The target is an ArnR1-like winged helix-turn-helix domain-containing protein from Thermoproteaceae.

Target sequence: MNDWKPPPTSLHALVRLLTVIEEFTRLHGRGPYTRELLSQLRSWGYGEGLLSLAWGLGLVERYDDYCNGRGGRVCRFNRLSERGREFLRSYGELLRLLSQQ

Starting minibinder: NRKEIIKLLRQIKKDLGYLRIYIKISRELVRGFLERRARTASQEEIELLVEFLEELADEIIETVERIARKLRQVKEKARE

Co-folded model of the target and the binder:
């Protein structure tokens, strides 16, 4: 593994998106809004198509929950599906094997 | 040259591990797409999926080539 940071490949961008969703959920106790994810993708130089494909592949799912406490408005959030978590685990296993070289 | 052959076979075992994961990830992407988006995907979604699969295919090809080179080395060491 070299020590400079190449531009992200498209696969790495997908993994990065899934990782952000997982980390955001852990830190905030809720999934991110779609607009929060689109803002992050724009900051990386990616368009909406990456998130749209992640939904289409069944890696990211949307869910409804209260956004202002029980009895308030219902909002739609994003989270990793079981398939999305499995994808990240597979990629993590790959990274661990590569780092052992 | 038994020790060197064993070392090469251990390296091949690692390469087979990489190959298994690359193939697994490729299959997950293709399956997800075929189940959900095959008839409705935008051009951008198709292009991204193809990019993902091409990157994985390149890694698979490189890994198979490494295995082949190591097997040739095992054959050469076996004759020494």

All structures and binding effects here are computed rather than measured, so they may be mistaken.

## Trial 1: Glu45 and Glu51

Relative to the starting binder, isoleucine in place of Glu45 and histidine in place of Glu51 weaken the predicted association. Glu45 hydrogen-bonds to target Ser52 and rests against Ser52 and Leu53, while Glu51 hydrogen-bonds to target Ser10. The variant cannot be placed reliably. Losing those bonds may matter, but neither mutation can be blamed alone, and both are dropped.

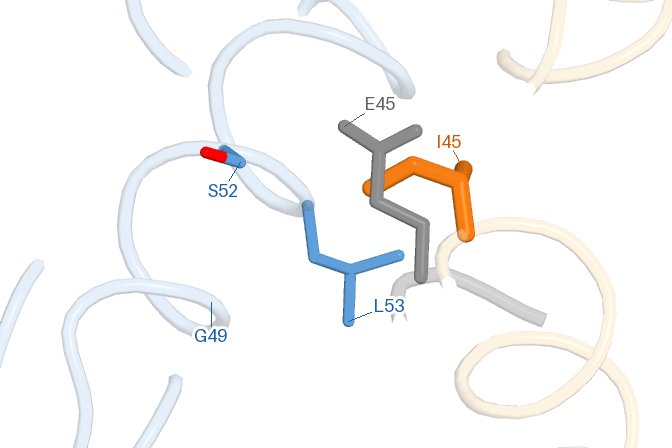
Isoleucine (orange) in place of Glu45 (gray), with target Gly49, Ser52 and Leu53 in blue. Each close-up shows one of several predicted models, with close polar atoms joined by dashes; the description keeps to bonds found in a majority of the models.

## Trial 2: Leu29

With valine in place of Leu29, the modelled variant binds less favorably than the working design, still the starting sequence. Leu29 lies against target Phe87. Valine may be too short to reach the ring, though there is no dependable structure to check. Leucine stays.

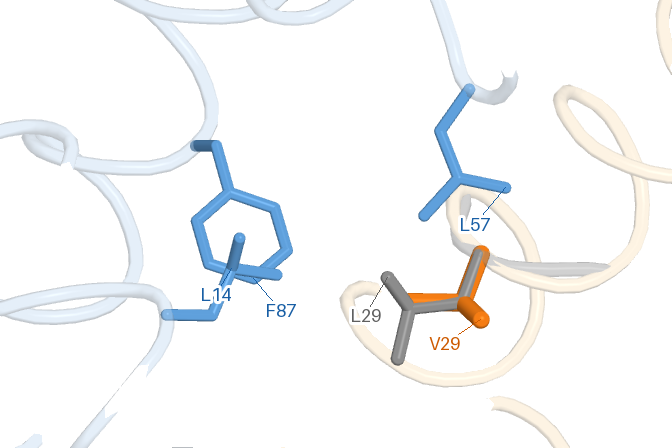
Valine in place of Leu29, with target Leu14, Leu57 and Phe87.

## Trial 3: Arg36

Given glutamate in place of Arg36, the binder is expected to bind more weakly. Arg36 covers target Gly56, Leu57 and Gly58, close to the like charge of target Arg83. Reversing the charge sounds helpful, but yields no trustworthy binding geometry. Perhaps an acid is unwelcome by the backbone carbonyls where this target helix ends. Arginine is kept.

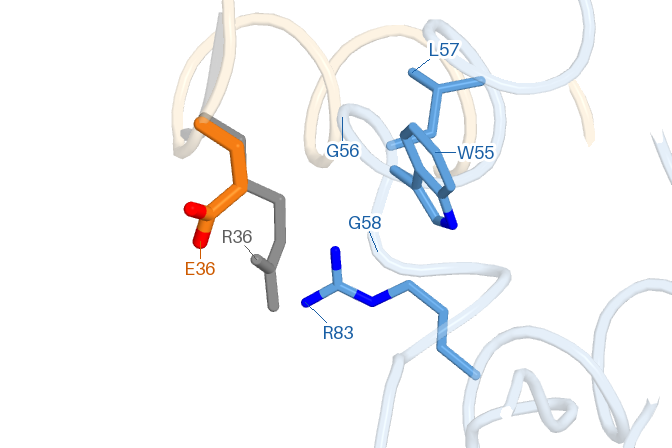
Glutamate in place of Arg36, with target Gly56, Leu57, Gly58 and Arg83.

## Trial 4: Arg20

With lysine in place of Arg20, predicted affinity stays about where it was. Arginine forms a salt bridge with target Glu93, whereas lysine finds no lasting partner, so the bridge seems to contribute little. The working design is unchanged.

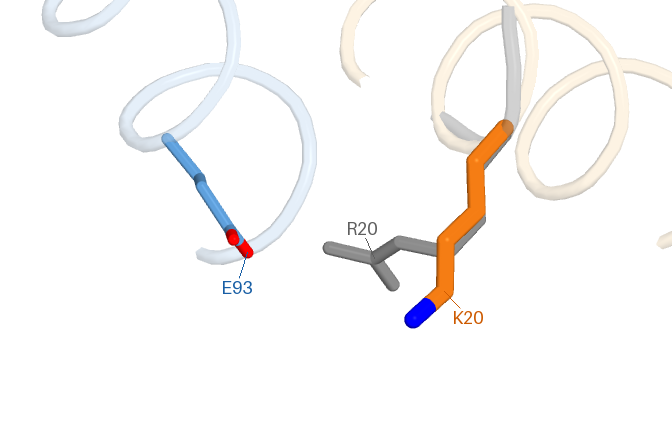
Lysine in place of Arg20, with target Glu93.

## Trial 5: Arg31

Aspartate in place of Arg31 is predicted to be neutral for binding. It removes a positive charge near target Arg83, but the short aspartate only grazes that residue. The apparent repulsion probably costs little, and the mutation is not kept.

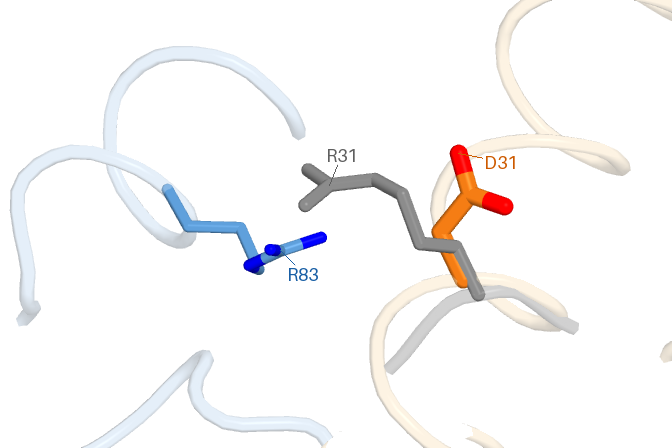
Aspartate in place of Arg31, with target Arg83.

## Trial 6: Glu55

If leucine goes in place of Glu55, binding is expected to be poorer. Glu55 sits against target Thr9 and hydrogen-bonds to Thr9, Ser10 and the backbone of Ser10 and Leu11. A leucine side chain cannot make such bonds, a plausible explanation even though the variant's placement is uncertain. Glutamate stays.

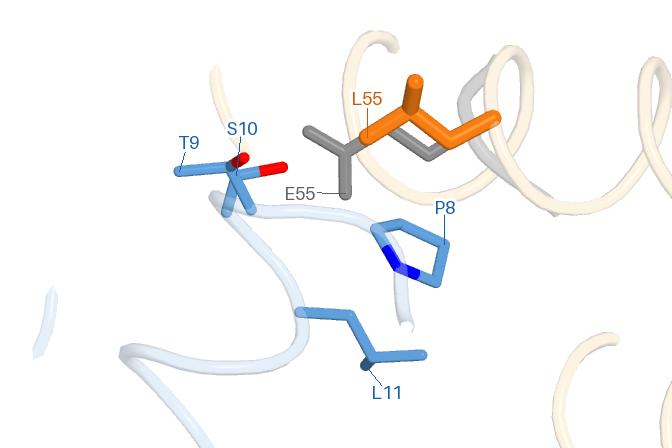
Leucine in place of Glu55, with target Thr9, Ser10 and Leu11.

## Trial 7: Tyr18

Relative to the working design, isoleucine in place of Tyr18 greatly strengthens the computed association. Tyrosine contacts target Leu97 and Leu98 and hydrogen-bonds to target Gln101. Isoleucine keeps both leucine contacts and gives up the bond. A compact aliphatic side chain may fit this greasy patch better, although the contacts alone don't explain so large a gain. This becomes the working design.

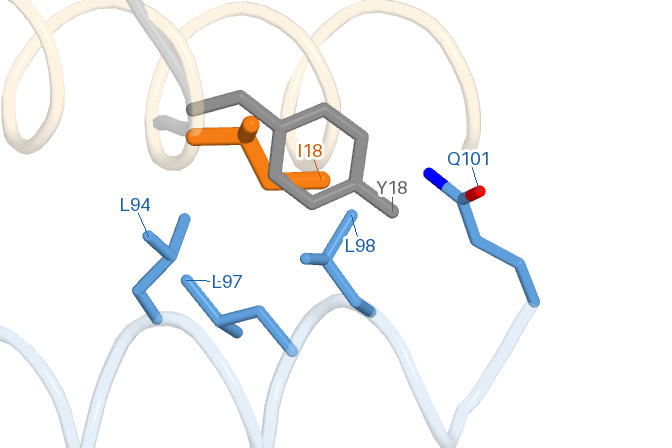
Isoleucine in place of Tyr18, with target Leu94, Leu97, Leu98 and Gln101.

## Trial 8: Lys24 and Leu48

In the modelled complex, a variant with asparagine in place of Lys24 and glutamate in place of Leu48 binds far less favorably. Lys24 makes a salt bridge to target Glu86 and a hydrogen bond to target Ser90, and asparagine holds neither. Leu48 touches target Gly49 and Leu50, while glutamate retains only Gly49.

Elsewhere, binder Glu59 and Glu62 pick up target Pro8 and Lys5, but binder Ile21, Ile25 and Glu44 lose packing against target Ser90, Tyr91 and Gly49, respectively. Either mutation could be responsible, and neither is kept.

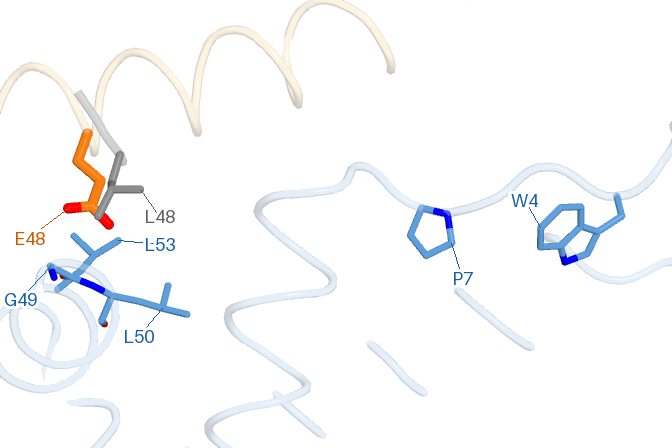
Glutamate in place of Leu48, with target Gly49, Leu50 and Leu53.

## Trial 9: Arg36

With threonine in place of Arg36, the binder is predicted to bind about as strongly as before. Threonine contacts only target Gly56, but adds a hydrogen bond to its backbone, which may offset arginine's wider coverage. A positive charge thus looks unnecessary here, even though glutamate fares poorly. The working design keeps arginine.

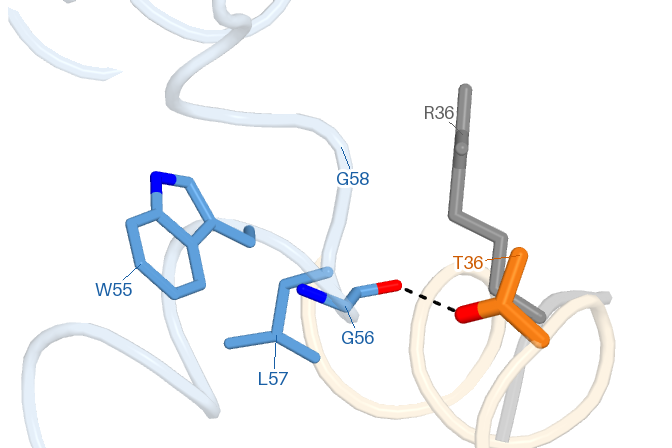
Threonine in place of Arg36, with target Trp55, Gly56, Leu57 and Gly58.

## Trial 10: Leu48

With alanine in place of Leu48, computed affinity falls sharply. Alanine loses leucine's hold on target Gly49 and Leu50. Binder Ile25 and Glu44 also lose packing against target Tyr91 and Gly49, and binder Glu45 loses its hydrogen bond to target Ser52. This isolates position 48 and suggests that its hydrophobic bulk helps seat the wider interface, which would also fit trial 8. Leucine stays.

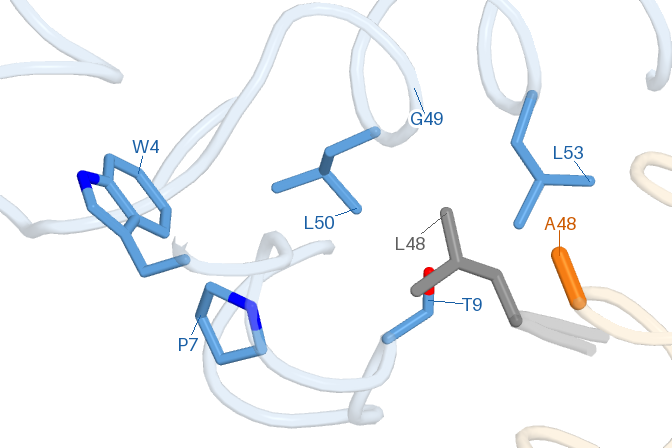
Alanine in place of Leu48, with target Gly49, Leu50 and Leu53.

## Trial 11: Glu35 and Glu44

Together, leucine in place of Glu35 and isoleucine in place of Glu44 are predicted to be neutral. Leucine gives up a salt bridge to target Arg83, and isoleucine only brushes target Gly49, where Glu44 rests. Neither contact looks essential, though the mutations are not separated. The pair is set aside.

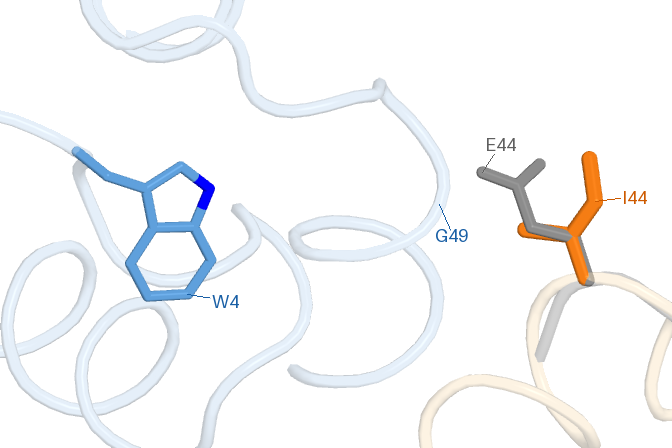
Isoleucine in place of Glu44, with target Trp4 and Gly49.

## Trial 12: Phe33

If methionine goes in place of Phe33, binding is expected to be comparable. Both side chains merely skim target Leu53 and Leu57, suggesting a peripheral position. Binder Arg31 gains contact with target Arg83, while binder Arg36 loses target Leu57. Phenylalanine remains.

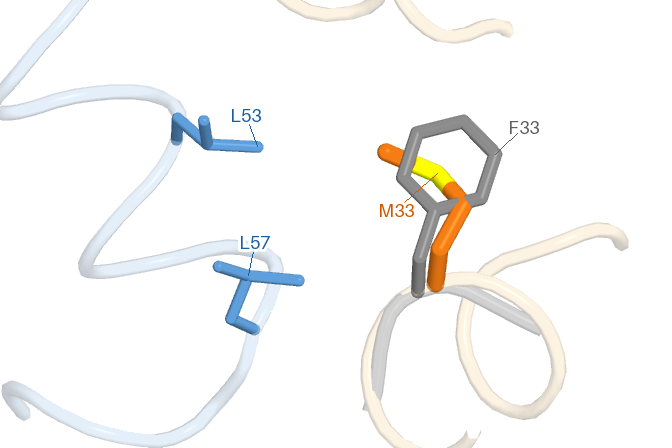
Methionine in place of Phe33, with target Leu53 and Leu57.

## Trial 13: Lys14 and Glu28

Compared with the working design, asparagine in place of Lys14 and methionine in place of Glu28 strengthen the predicted association. Lys14 hydrogen-bonds to the backbone of target Gln100. Asparagine instead bonds to the backbone of target Leu97 and nestles against that residue. Glu28 has no persistent partner, whereas methionine lays its flexible, nonpolar side chain against target Glu86 and Phe87.

Binder Ile18 also gains target Leu94, and binder Arg31 no longer sits close to target Arg83, while binder Ile25 and Arg36 lose target Ser90 and Leu57. Added hydrophobic packing may explain the gain, but the credit belongs to the pair. Both are carried forward.

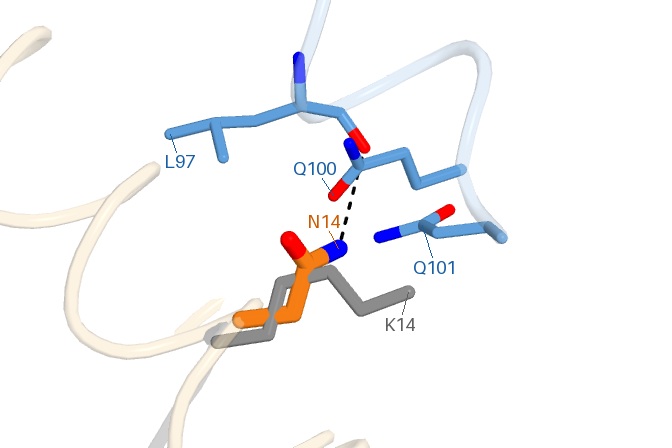
Asparagine in place of Lys14, with target Leu97, Gln100 and Gln101.

## Trial 14: Glu44

Modelled with aspartate in place of Glu44, the variant binds about as favorably as the working design. Glutamate touches target Gly49 and hydrogen-bonds to its backbone, while the shorter aspartate makes no stable contact. Binder Glu55 also lets go of target Thr9. These interactions appear dispensable, and the mutation is not adopted.

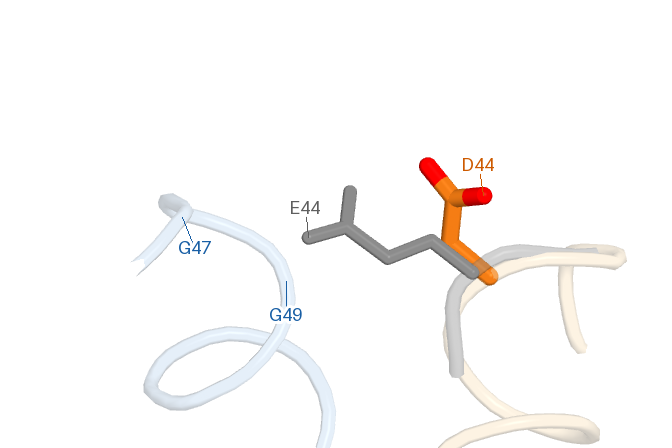
Aspartate in place of Glu44, with target Gly47 and Gly49.

## Trial 15: Ile25

Given leucine in place of Ile25, the binder is predicted to bind more strongly. Isoleucine contacts target Phe87 and Tyr91, and leucine only Phe87. Binder Phe52 gains target Leu50, while binder Asn14 loses its packing against target Leu97. These contacts don't clearly explain the gain, but leucine's greater helix preference or a subtle reseating may contribute. The mutation joins the working design.

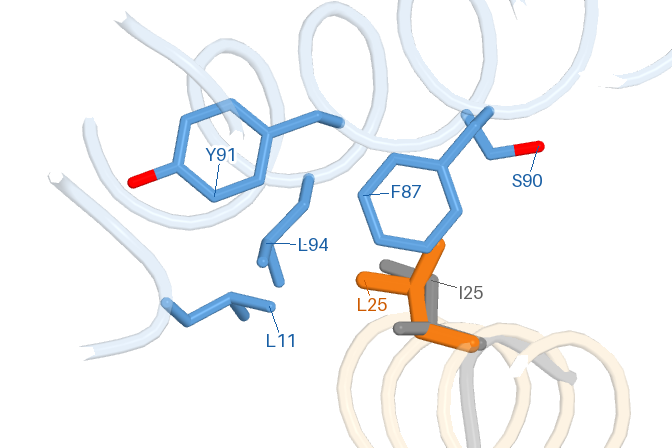
Leucine in place of Ile25, with target Phe87, Ser90 and Tyr91.

## Trial 16: Arg31

With glutamate in place of Arg31, modelled affinity is essentially unchanged. Arginine is again near target Arg83 in the working design, but glutamate forms no lasting bridge to it. As with aspartate, reversing this charge seems to offer little, so arginine stays.

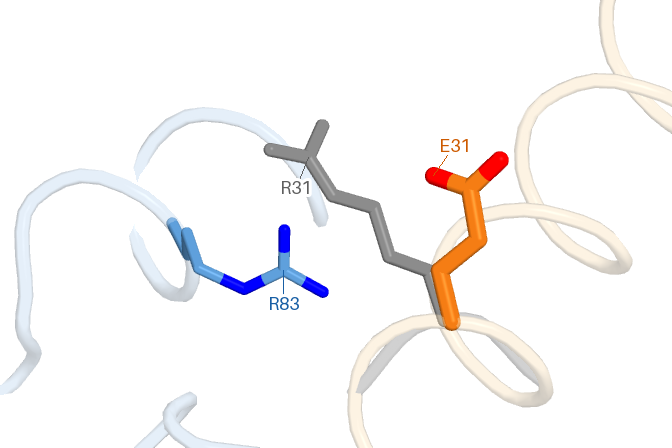
Glutamate in place of Arg31, with target Arg83.

## The resulting design

The best design is that of trial 15, with asparagine in place of Lys14, isoleucine in place of Tyr18, leucine in place of Ile25 and methionine in place of Glu28. Its predicted binding is far better than the starting binder's, and its interface is modelled with confidence.

Final sequence: NRKEIIKLLRQIKNDLGILRIYIKLSRMLVRGFLERRARTASQEEIELLVEFLEELADEIIETVERIARKLRQVKEKARE

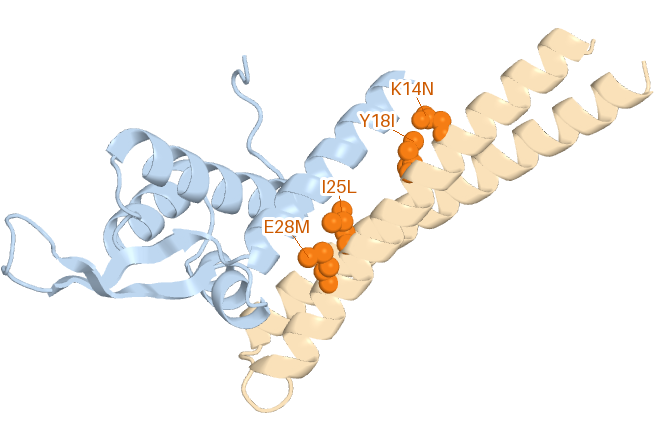
The final complex, with the target pale blue, the binder pale orange and side chains that differ from the start as orange spheres.

## What this target wants

The predictions favor nonpolar side chains along the binder's first helix: isoleucine at 18 against target Leu94, Leu97 and Leu98, and leucines at 25 and 29 against target Phe87. Binder Asn14 and Met28 are favored as a pair. On the second helix, they favor leucine at 48 over target Gly49 and Leu50, and glutamate at 55 to bond with the backbone at target Leu11. Binder Ile21 and Phe52 also pack into the interface but are untested.

Avoid shrinking binder Leu29 or Leu48, putting leucine at 55, or putting glutamate at 36. Keeping binder Lys24, Glu45 and Glu51 is prudent, as is leaving 48 uncharged, though that evidence comes from paired mutations. The changes tried at binder positions 20, 31, 33, 35 and 44 hardly move predicted binding, so side-chain fit on the hydrophobic patches looks more rewarding than tuning the charges around them.